# Nanobody edits against an SRA1/Sec31 domain-containing protein

Target, an SRA1/Sec31 domain-containing protein from fabids: MSHQKSVITTLTRLFNETSEALGGARANPGKKREIEDNSRKIGALFAKLNSGDISRNAADKLVQLCQALDNGDFGTALQIQVLLTTSEWDECNFWLATLKRMIKTRQNVRL

Starting nanobody, numbered sequentially along the chain: EVQLVESGGGLVQPGGSLRLSCAASGRTLSEGETGWYRQAPGKGRELVAGILGDDSLNGYADSVKGRFTISRDNAKNTLYLQMNSLRPEDTAVYYCAFNVRGGFALGEGARTYWGQGTLVTVSS

In silico complex, binder last:
Amino acid sequence: MSHQKSVITTLTRLFNETSEALGGARANPGKKREIEDNSRKIGALFAKLNSGDISRNAADKLVQLCQALDNGDFGTALQIQVLLTTSEWDECNFWLATLKRMIKTRQNVRL
Amino acid sequence: EVQLVESGGGLVQPGGSLRLSCAASGRTLSEGETGWYRQAPGKGRELVAGILGDDSLNGYADSVKGRFTISRDNAKNTLYLQMNSLRPEDTAVYYCAFNVRGGFALGEGARTYWGQGTLVTVSS
Repeated sequence: MSHQKSVITTLTRLFNETSEALGGARANPGKKREIEDNSRKIGALFAKLNSGDISRNAADKLVQLCQALDNGDFGTALQIQVLLTTSEWDECNFWLATLKRMIKTRQNVRL
Repeated sequence: EVQLVESGGGLVQPGGSLRLSCAASGRTLSEGETGWYRQAPGKGRELVAGILGDDSLNGYADSVKGRFTISRDNAKNTLYLQMNSLRPEDTAVYYCAFNVRGGFALGEGARTYWGQGTLVTVSS
């Protein structure tokens, strides 16, 4: 239960930071569509987390991915995204590309 | 204005092989997510294989792992599906799909471009 809440918190931060990198309220129409799609895909993941409709293997990898993000370790986060893609594809494909793109976008932002 | 044209379907015996092609125009396939979907008679469209942005990461449905290989030729702007060890249950219309920054969709929400489909029939 606390792990699901931690994943939601971390991915919400990733979404917000990615949205700002895309321009936020000032994003051009193409970037706004990307922000909206990111929101929809991450929202679908959150619905599955909240309902418990996610396999243990996928949930464990998401926890590890979020721990890496919290530590600023984007390389490890991307490696775990690869594991989700190769081992949990049928369950996760709806949001996997979006997750990869947001991590890469965040990785390229200098704070 | 994005156009996707599939080819390579046909009738094949179980255990046979086919190679599907999807020629794209209007956008470069490496700009987004590309994949192959299939729809068997009376069933919904399912994602069979996908390439996540670049060529370095491919995903496959469990039902086709080890038998199908997705690839993309960026110079020809063409997506391929090599299908080996074909089974009767692989019989379907196969569609290629492309989404600029929208991931893999099941036909709703994201701006997904679809080809017209190519029929694959696996029957003795």

All structures and binding outcomes here are computed predictions, not measurements.

## Design 1

Q: Which way does p.Glu33Pro/p.Gly102Tyr/p.Phe104Ser move binding? Binder Glu33 touches target Ala97 and salt-bridges target Arg101, Gly102 makes a backbone hydrogen bond to target Lys41, and Phe104 contacts target Trp89 and Ala97.

A: Predicted binding barely moves, so the starting design stays. The nanobody docks differently, with Pro33 against target Thr85 and Trp89, while Tyr102 and Ser104 find no lasting partner. The new pose may offset the lost contacts.

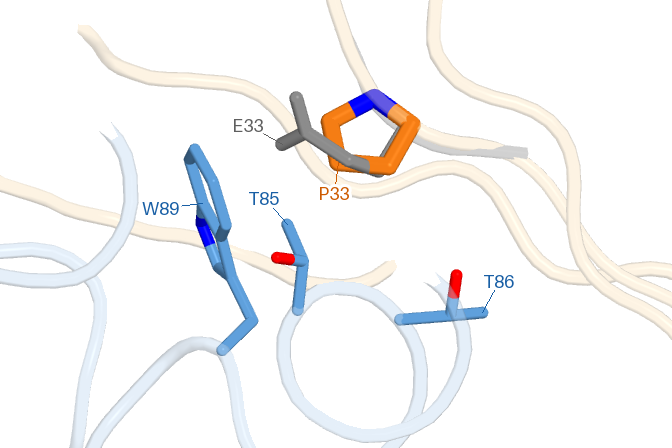
p.Glu33Pro near target Thr85 and Trp89, with the old binder overlaid on the new pose (old side chain gray, new orange, target blue). Here and below, any dashes link polar atoms that lie close in one sampled model; the text goes by what most predictions agree on, which may be fewer bonds.

## Design 2

Q: Should I worry about p.Leu52Met/p.Asn58Gly/p.Arg101Lys? Binder Leu52 nestles against target Thr85, Trp89, Leu96, Ala97 and Lys100, Asn58 grazes target Thr85 and Thr86, and Arg101 salt-bridges target Glu34.

A: Yes, binding is predicted to worsen sharply, and no reliable pose emerges. Flexible methionine and glycine might loosen the binder's CDR2 loop, but no edit is tested alone.

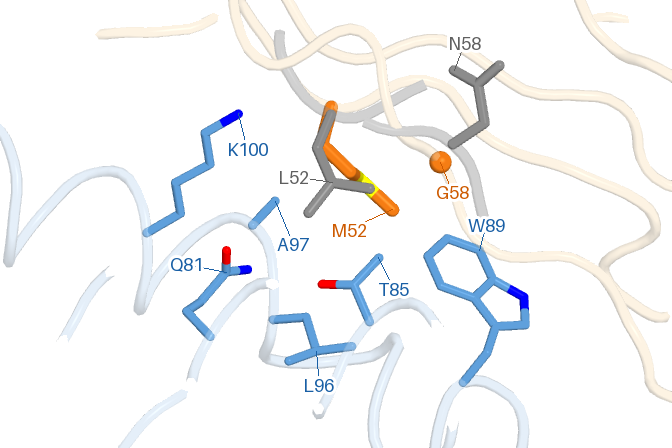
p.Leu52Met/p.Asn58Gly overlaid on the earlier pose, near target Thr85, Trp89 and Leu96.

## Design 3

Q: Would p.Asp54Asn/p.Asn58Arg/p.Gly59Asp improve the binder? Its Asp54 salt-bridges target Lys100, while Asn58 and Gly59 lightly brush the area around target Thr85.

A: No, expect a steep decline, with the docking uncertain. Asparagine cannot form a salt bridge, and two new charges may fit poorly beside the target's uncharged patch.

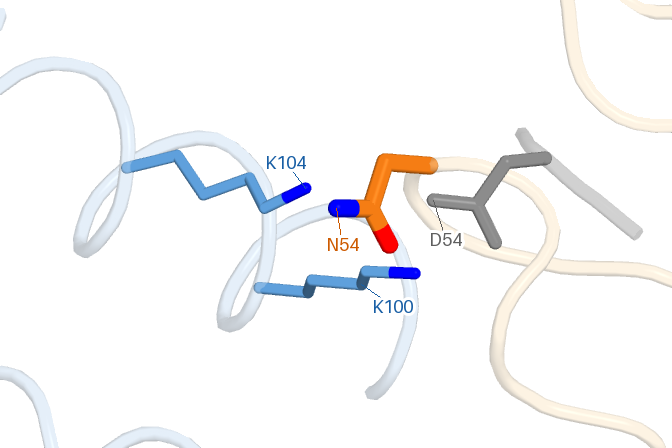
p.Asp54Asn overlaid on the earlier pose, near target Lys100 and Lys104.

## Design 4

Q: Can I order p.Glu33Asp/p.Leu52Phe/p.Leu57Gln without losing binding? Binder Glu33 pairs with target Arg101, Leu52 lies in the patch around target Trp89, and Leu57 rests on target Val82 and Thr85.

A: No, predicted binding drops heavily, and the complex cannot be placed with confidence. Polar glutamine may be a poor partner for target Val82, and aspartate has less reach than glutamate.

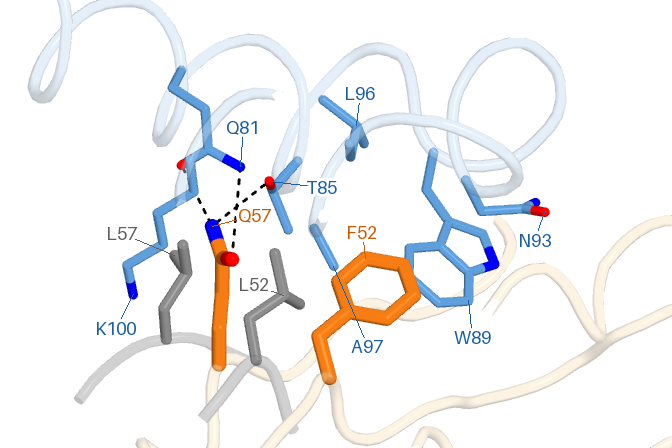
p.Leu52Phe/p.Leu57Gln with target Thr85, Trp89 and Leu96.

## Design 5

Q: Does p.Leu52Phe/p.Leu57Ile/p.Asn58Ala push binding up or down? Binder Leu52 fills the patch around target Trp89, Leu57 covers target Val82 and Thr85, and Asn58 skims target Thr85 and Thr86.

A: Down, according to the prediction. Phe52 touches only target Trp89 and Ala97, Ile57 keeps only target Val82, and Ala58 remains peripheral. In the binder's CDR3 loop, Arg101 and Gly102 lose their polar links to the target, suggesting that the reshaped CDR2 shifts the whole fit.

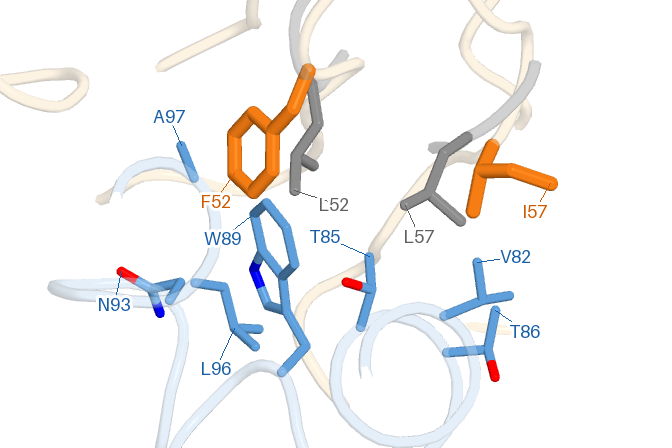
p.Leu52Phe/p.Leu57Ile with target Val82, Trp89 and Ala97.

## Design 6

Q: I'm worried p.Glu33Tyr/p.Gly102Arg might wreck binding. Should I be? Binder Glu33 salt-bridges target Arg101, and Gly102 has a backbone hydrogen bond to target Lys41.

A: Yes, predicted binding is far weaker, with no trustworthy pose. Removing an acid and adding a base may suit this lysine- and arginine-rich surface poorly.

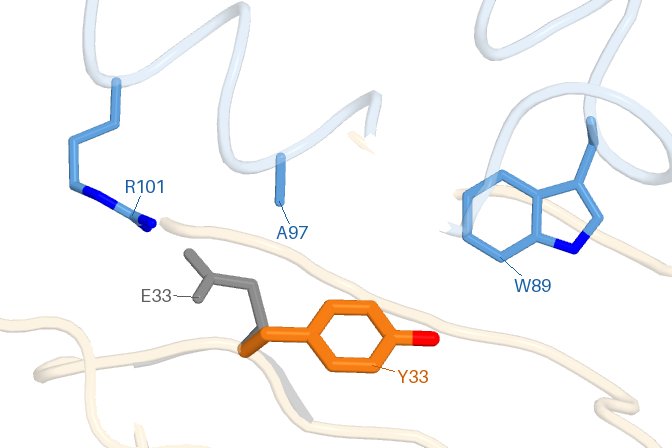
p.Glu33Tyr overlaid on the earlier pose, near target Trp89, Ala97 and Arg101.

## Design 7

Q: If we introduce p.Glu33Asp/p.Arg101Val/p.Ala110Pro, should we expect a gain? Binder Glu33 and Arg101 salt-bridge target Arg101 and Glu34 respectively, and Ala110 just reaches target Asp37 and Arg40.

A: No, expect a large loss. The pose is too uncertain for contacts to explain it, though this is another setback involving the shorter acid at binder position 33.

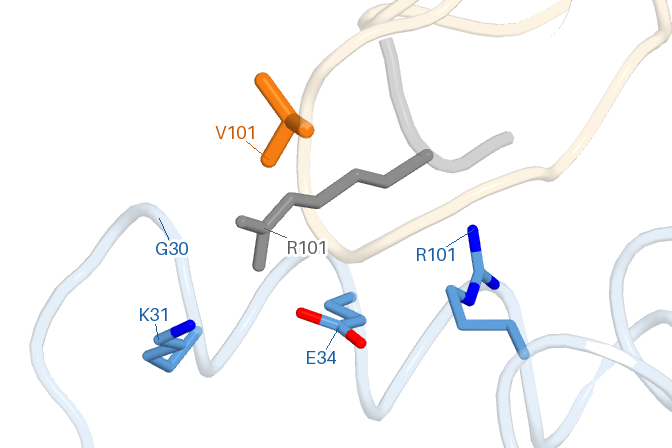
p.Arg101Val with target Lys31, Glu34 and Arg101.

## Design 8

Q: Is p.Glu33Asp/p.Leu52Phe/p.Asn58Thr safe to order? Binder Glu33 pairs with target Arg101, Leu52 sits against target Trp89 and its neighbors, and Asn58 grazes target Thr85 and Thr86.

A: No, binding likely falls a long way, and the modelled docking is unreliable. Every design with Asp33 has fared badly, which makes it a suspect, although it always comes with other edits.

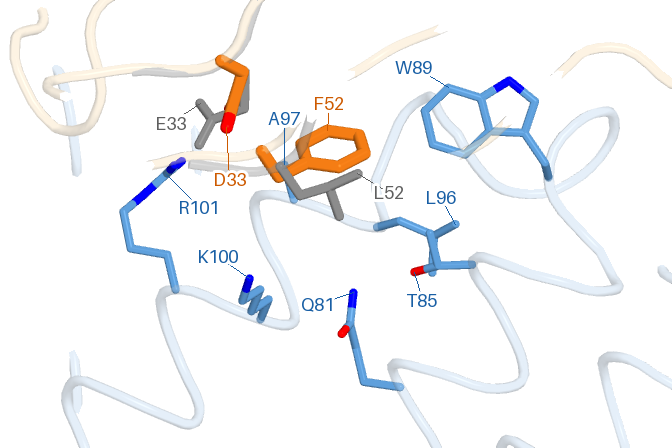
p.Leu52Phe/p.Glu33Asp overlaid on the earlier pose, near target Trp89, Ala97 and Arg101.

## Design 9

Q: In which direction does p.Glu33Leu/p.Asp54Asn/p.Gly59Tyr take binding? Binder Glu33 and Asp54 salt-bridge target Arg101 and Lys100, and Gly59 brushes target Thr85 and Trp89.

A: Predicted binding deteriorates greatly, leaving no dependable pose. Two acids facing target bases disappear together, and tyrosine may crowd the space that glycine leaves open.

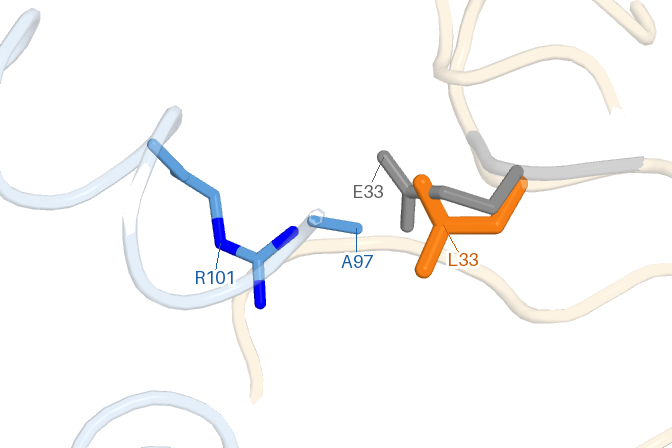
p.Glu33Leu overlaid on the earlier pose, near target Ala97 and Arg101.

## Design 10

Q: Should p.Ser56Gly/p.Ala105Asp/p.Glu108Asp make me nervous? Binder Ser56 and Ala105 have no persistent target contact, and Glu108 only skims target Arg40.

A: No, it is predicted to enhance binding greatly and becomes the best design so far. Asp105 salt-bridges target Arg40 and Lys41 and touches target Phe94, while Gly56 and Asp108 make no stable contact. An acid meeting two bases probably explains the gain, despite target Asp37 nearby, though that edit is not isolated.

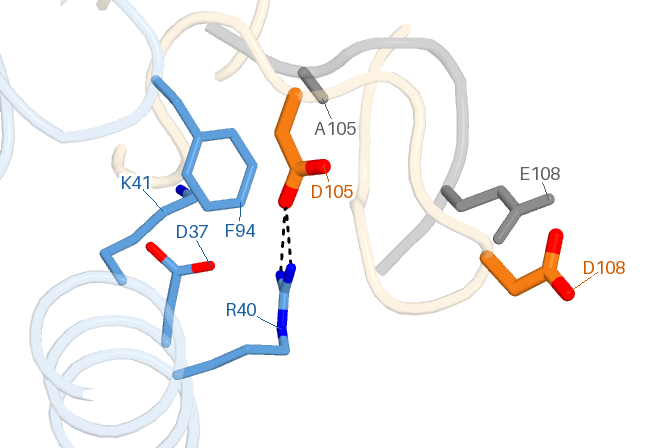
p.Ala105Asp/p.Glu108Asp with target Asp37, Arg40, Lys41 and Phe94.

## Design 11

Q: Would adding p.Arg101Leu/p.Gly107Asp improve on that? Binder Arg101 salt-bridges target Glu34 and makes a backbone hydrogen bond to target Arg101, while Gly107 has no regular partner.

A: Yes, improvement is expected, and both edits carry forward. Leu101 lies against target Arg33 and Glu34 and keeps the backbone bond, and Asp107 touches target Arg40. The salt bridges from binder positions 33 and 101 both vanish, so added packing and less positive charge near target bases may outweigh them.

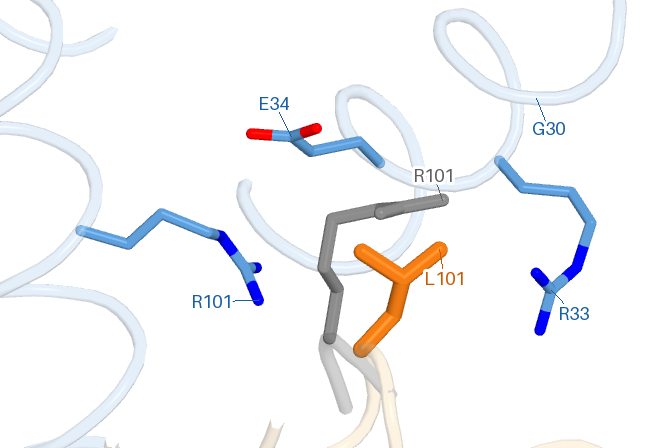
p.Arg101Leu with target Arg33, Glu34 and Arg101.

## Design 12

Q: Can I order p.Leu52Phe/p.Asn58Ala/p.Ala110Pro without sacrificing binding? Binder Leu52 contacts target Thr85, Trp89, Leu96 and Ala97, with a backbone hydrogen bond to target Lys100. Asn58 grazes target Thr85 and Thr86, and Ala110 grazes target Arg33.

A: Yes, predicted binding improves, making this the best design so far. Phe52 loses the backbone bond but covers all five target residues, and binder Asp54 regains its salt bridge to target Lys100. Ala58 stays peripheral, Pro110 has no lasting contact, and Asp107 leaves target Arg40. The ring may fill the patch better, but given Design 5, it seems to depend on context, perhaps on keeping binder Leu57.

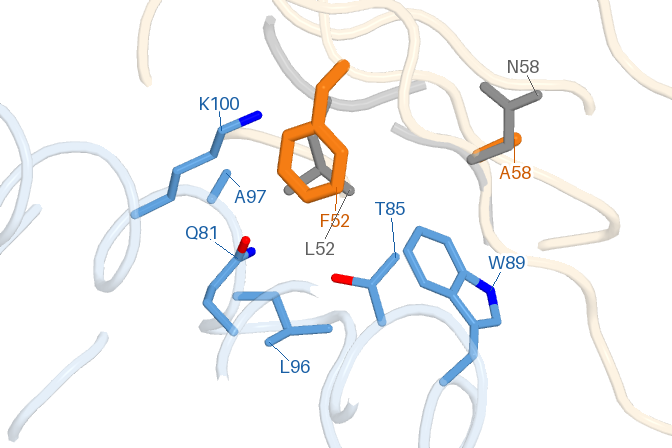
p.Leu52Phe/p.Asn58Ala with target Thr85, Trp89, Leu96 and Lys100.

## Design 13

Q: Which way does binding go with p.Gly102Phe/p.Asp105Asn? Binder Gly102 has a backbone hydrogen bond to target Lys41, and Asp105 salt-bridges target Arg40 and Lys41.

A: Predicted binding declines, so Design 12 stays. Phe102 keeps the backbone bond and touches target Asp37, but Asn105 hardly reaches its former partners, and binder Leu101 loses target Arg33. Asparagine is close to aspartate in size, so the missing charge is a likely cause.

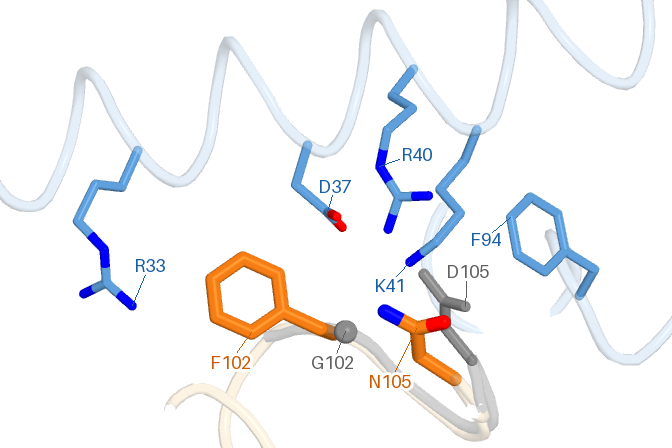
p.Asp105Asn/p.Gly102Phe with target Asp37, Arg40 and Lys41.

## Design 14

Q: Need I worry about p.Phe52Asp/p.Asp55Asn/p.Thr112Ser? Binder Phe52 covers the patch around target Trp89, Asp55 salt-bridges target Lys100, and Thr112 has no consistent contact.

A: Yes, binding is predicted to worsen severely. Asp52 salt-bridges target Lys100 but abandons the rest of the patch, Asn55 makes only glancing contact, and Ser112 stays clear. Binder Pro110 reaches target Arg33, but Leu57 loses target Thr85, and Lys65 and Gly102 lose their hydrogen bonds. A salt bridge apparently cannot replace broad hydrophobic packing here.

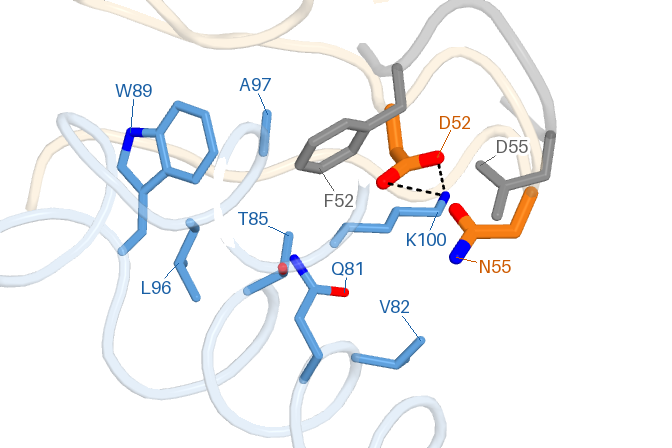
p.Phe52Asp/p.Asp55Asn with target Val82, Trp89 and Lys100.

## Design 15

Q: Should we expect p.Leu101Glu/p.Gly102Lys to help? Binder Leu101 rests on target Arg33 and Glu34, and it and Gly102 make backbone hydrogen bonds to target Arg101 and Lys41 respectively.

A: No, expect a major decline. Glu101 salt-bridges target Arg33, but Lys102 finds no stable partner and both backbone bonds disappear. The new charges may displace the loop, as each would sit near a like charge, target Glu34 or Lys41.

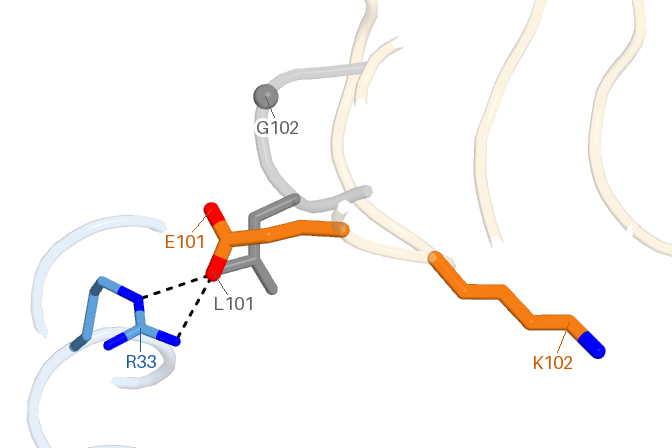
p.Leu101Glu/p.Gly102Lys near target Arg33, with the old binder overlaid on the new pose.

## Design 16

Q: Could I order p.Leu57Phe/p.Ala58Val/p.Asp105Glu and keep binding? Binder Leu57 contacts target Val82 and Thr85, Ala58 skims target Thr85 and Thr86, and Asp105 pairs with target Arg40 and Lys41.

A: No, binding likely drops steeply, and no convincing pose appears. All three side chains grow, so crowding is plausible even though position 105 keeps its charge.

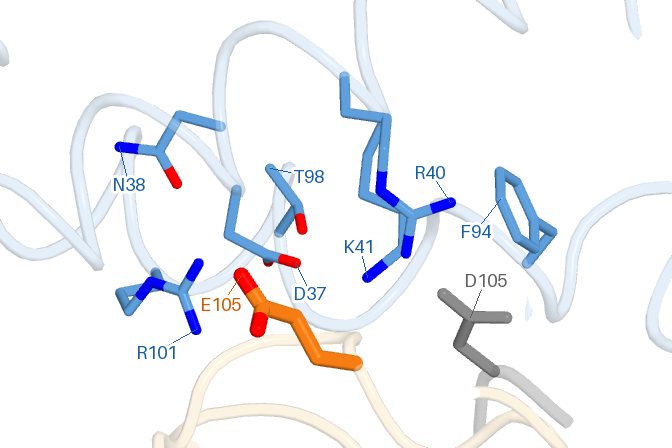
p.Asp105Glu overlaid on the earlier pose, near target Arg40, Lys41 and Phe94.

## What the predictions favor

Design 12 is the overall best, with a confidently modelled interface and predicted binding far better than the start. It carries p.Leu52Phe/p.Ser56Gly/p.Asn58Ala/p.Arg101Leu/p.Ala105Asp/p.Gly107Asp/p.Glu108Asp/p.Ala110Pro.

Its sequence: EVQLVESGGGLVQPGGSLRLSCAASGRTLSEGETGWYRQAPGKGRELVAGIFGDDGLAGYADSVKGRFTISRDNAKNTLYLQMNSLRPEDTAVYYCAFNVLGGFDLDDGPRTYWGQGTLVTVSS

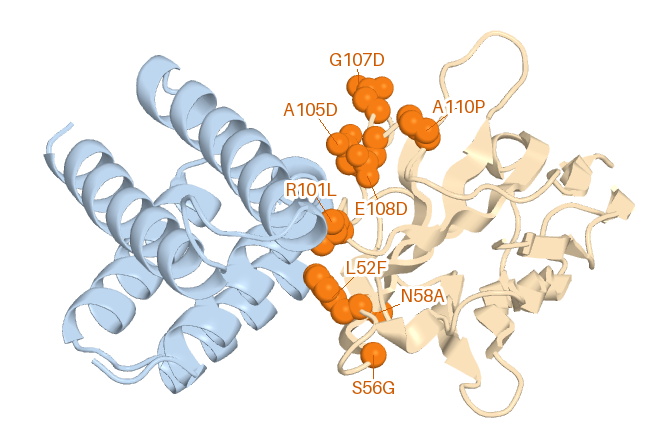
The whole final complex, with the target pale blue, the binder pale orange and side chains that differ from the start as orange spheres.

The predictions favor hydrophobic cover for the target's helical patch from Val82 to Ala97. Binder Phe52, Leu47 and Phe104 surround target Trp89, and Leu57 rests on target Val82 and Thr85. They also favor acids facing the flanking bases: binder Asp54 and Asp55 at target Lys100, and Asp105 at target Arg40 and Lys41. Binder Leu101 and Gly102 add packing and backbone hydrogen bonds, while Glu33 stays against target Ala97.

The modelled results argue against a charge at binder position 52, neutralizing Asp54 or Asp105, shortening Glu33, replacing Leu57, or putting a base at 102. Each of these came with other edits, so these cautions are inferences.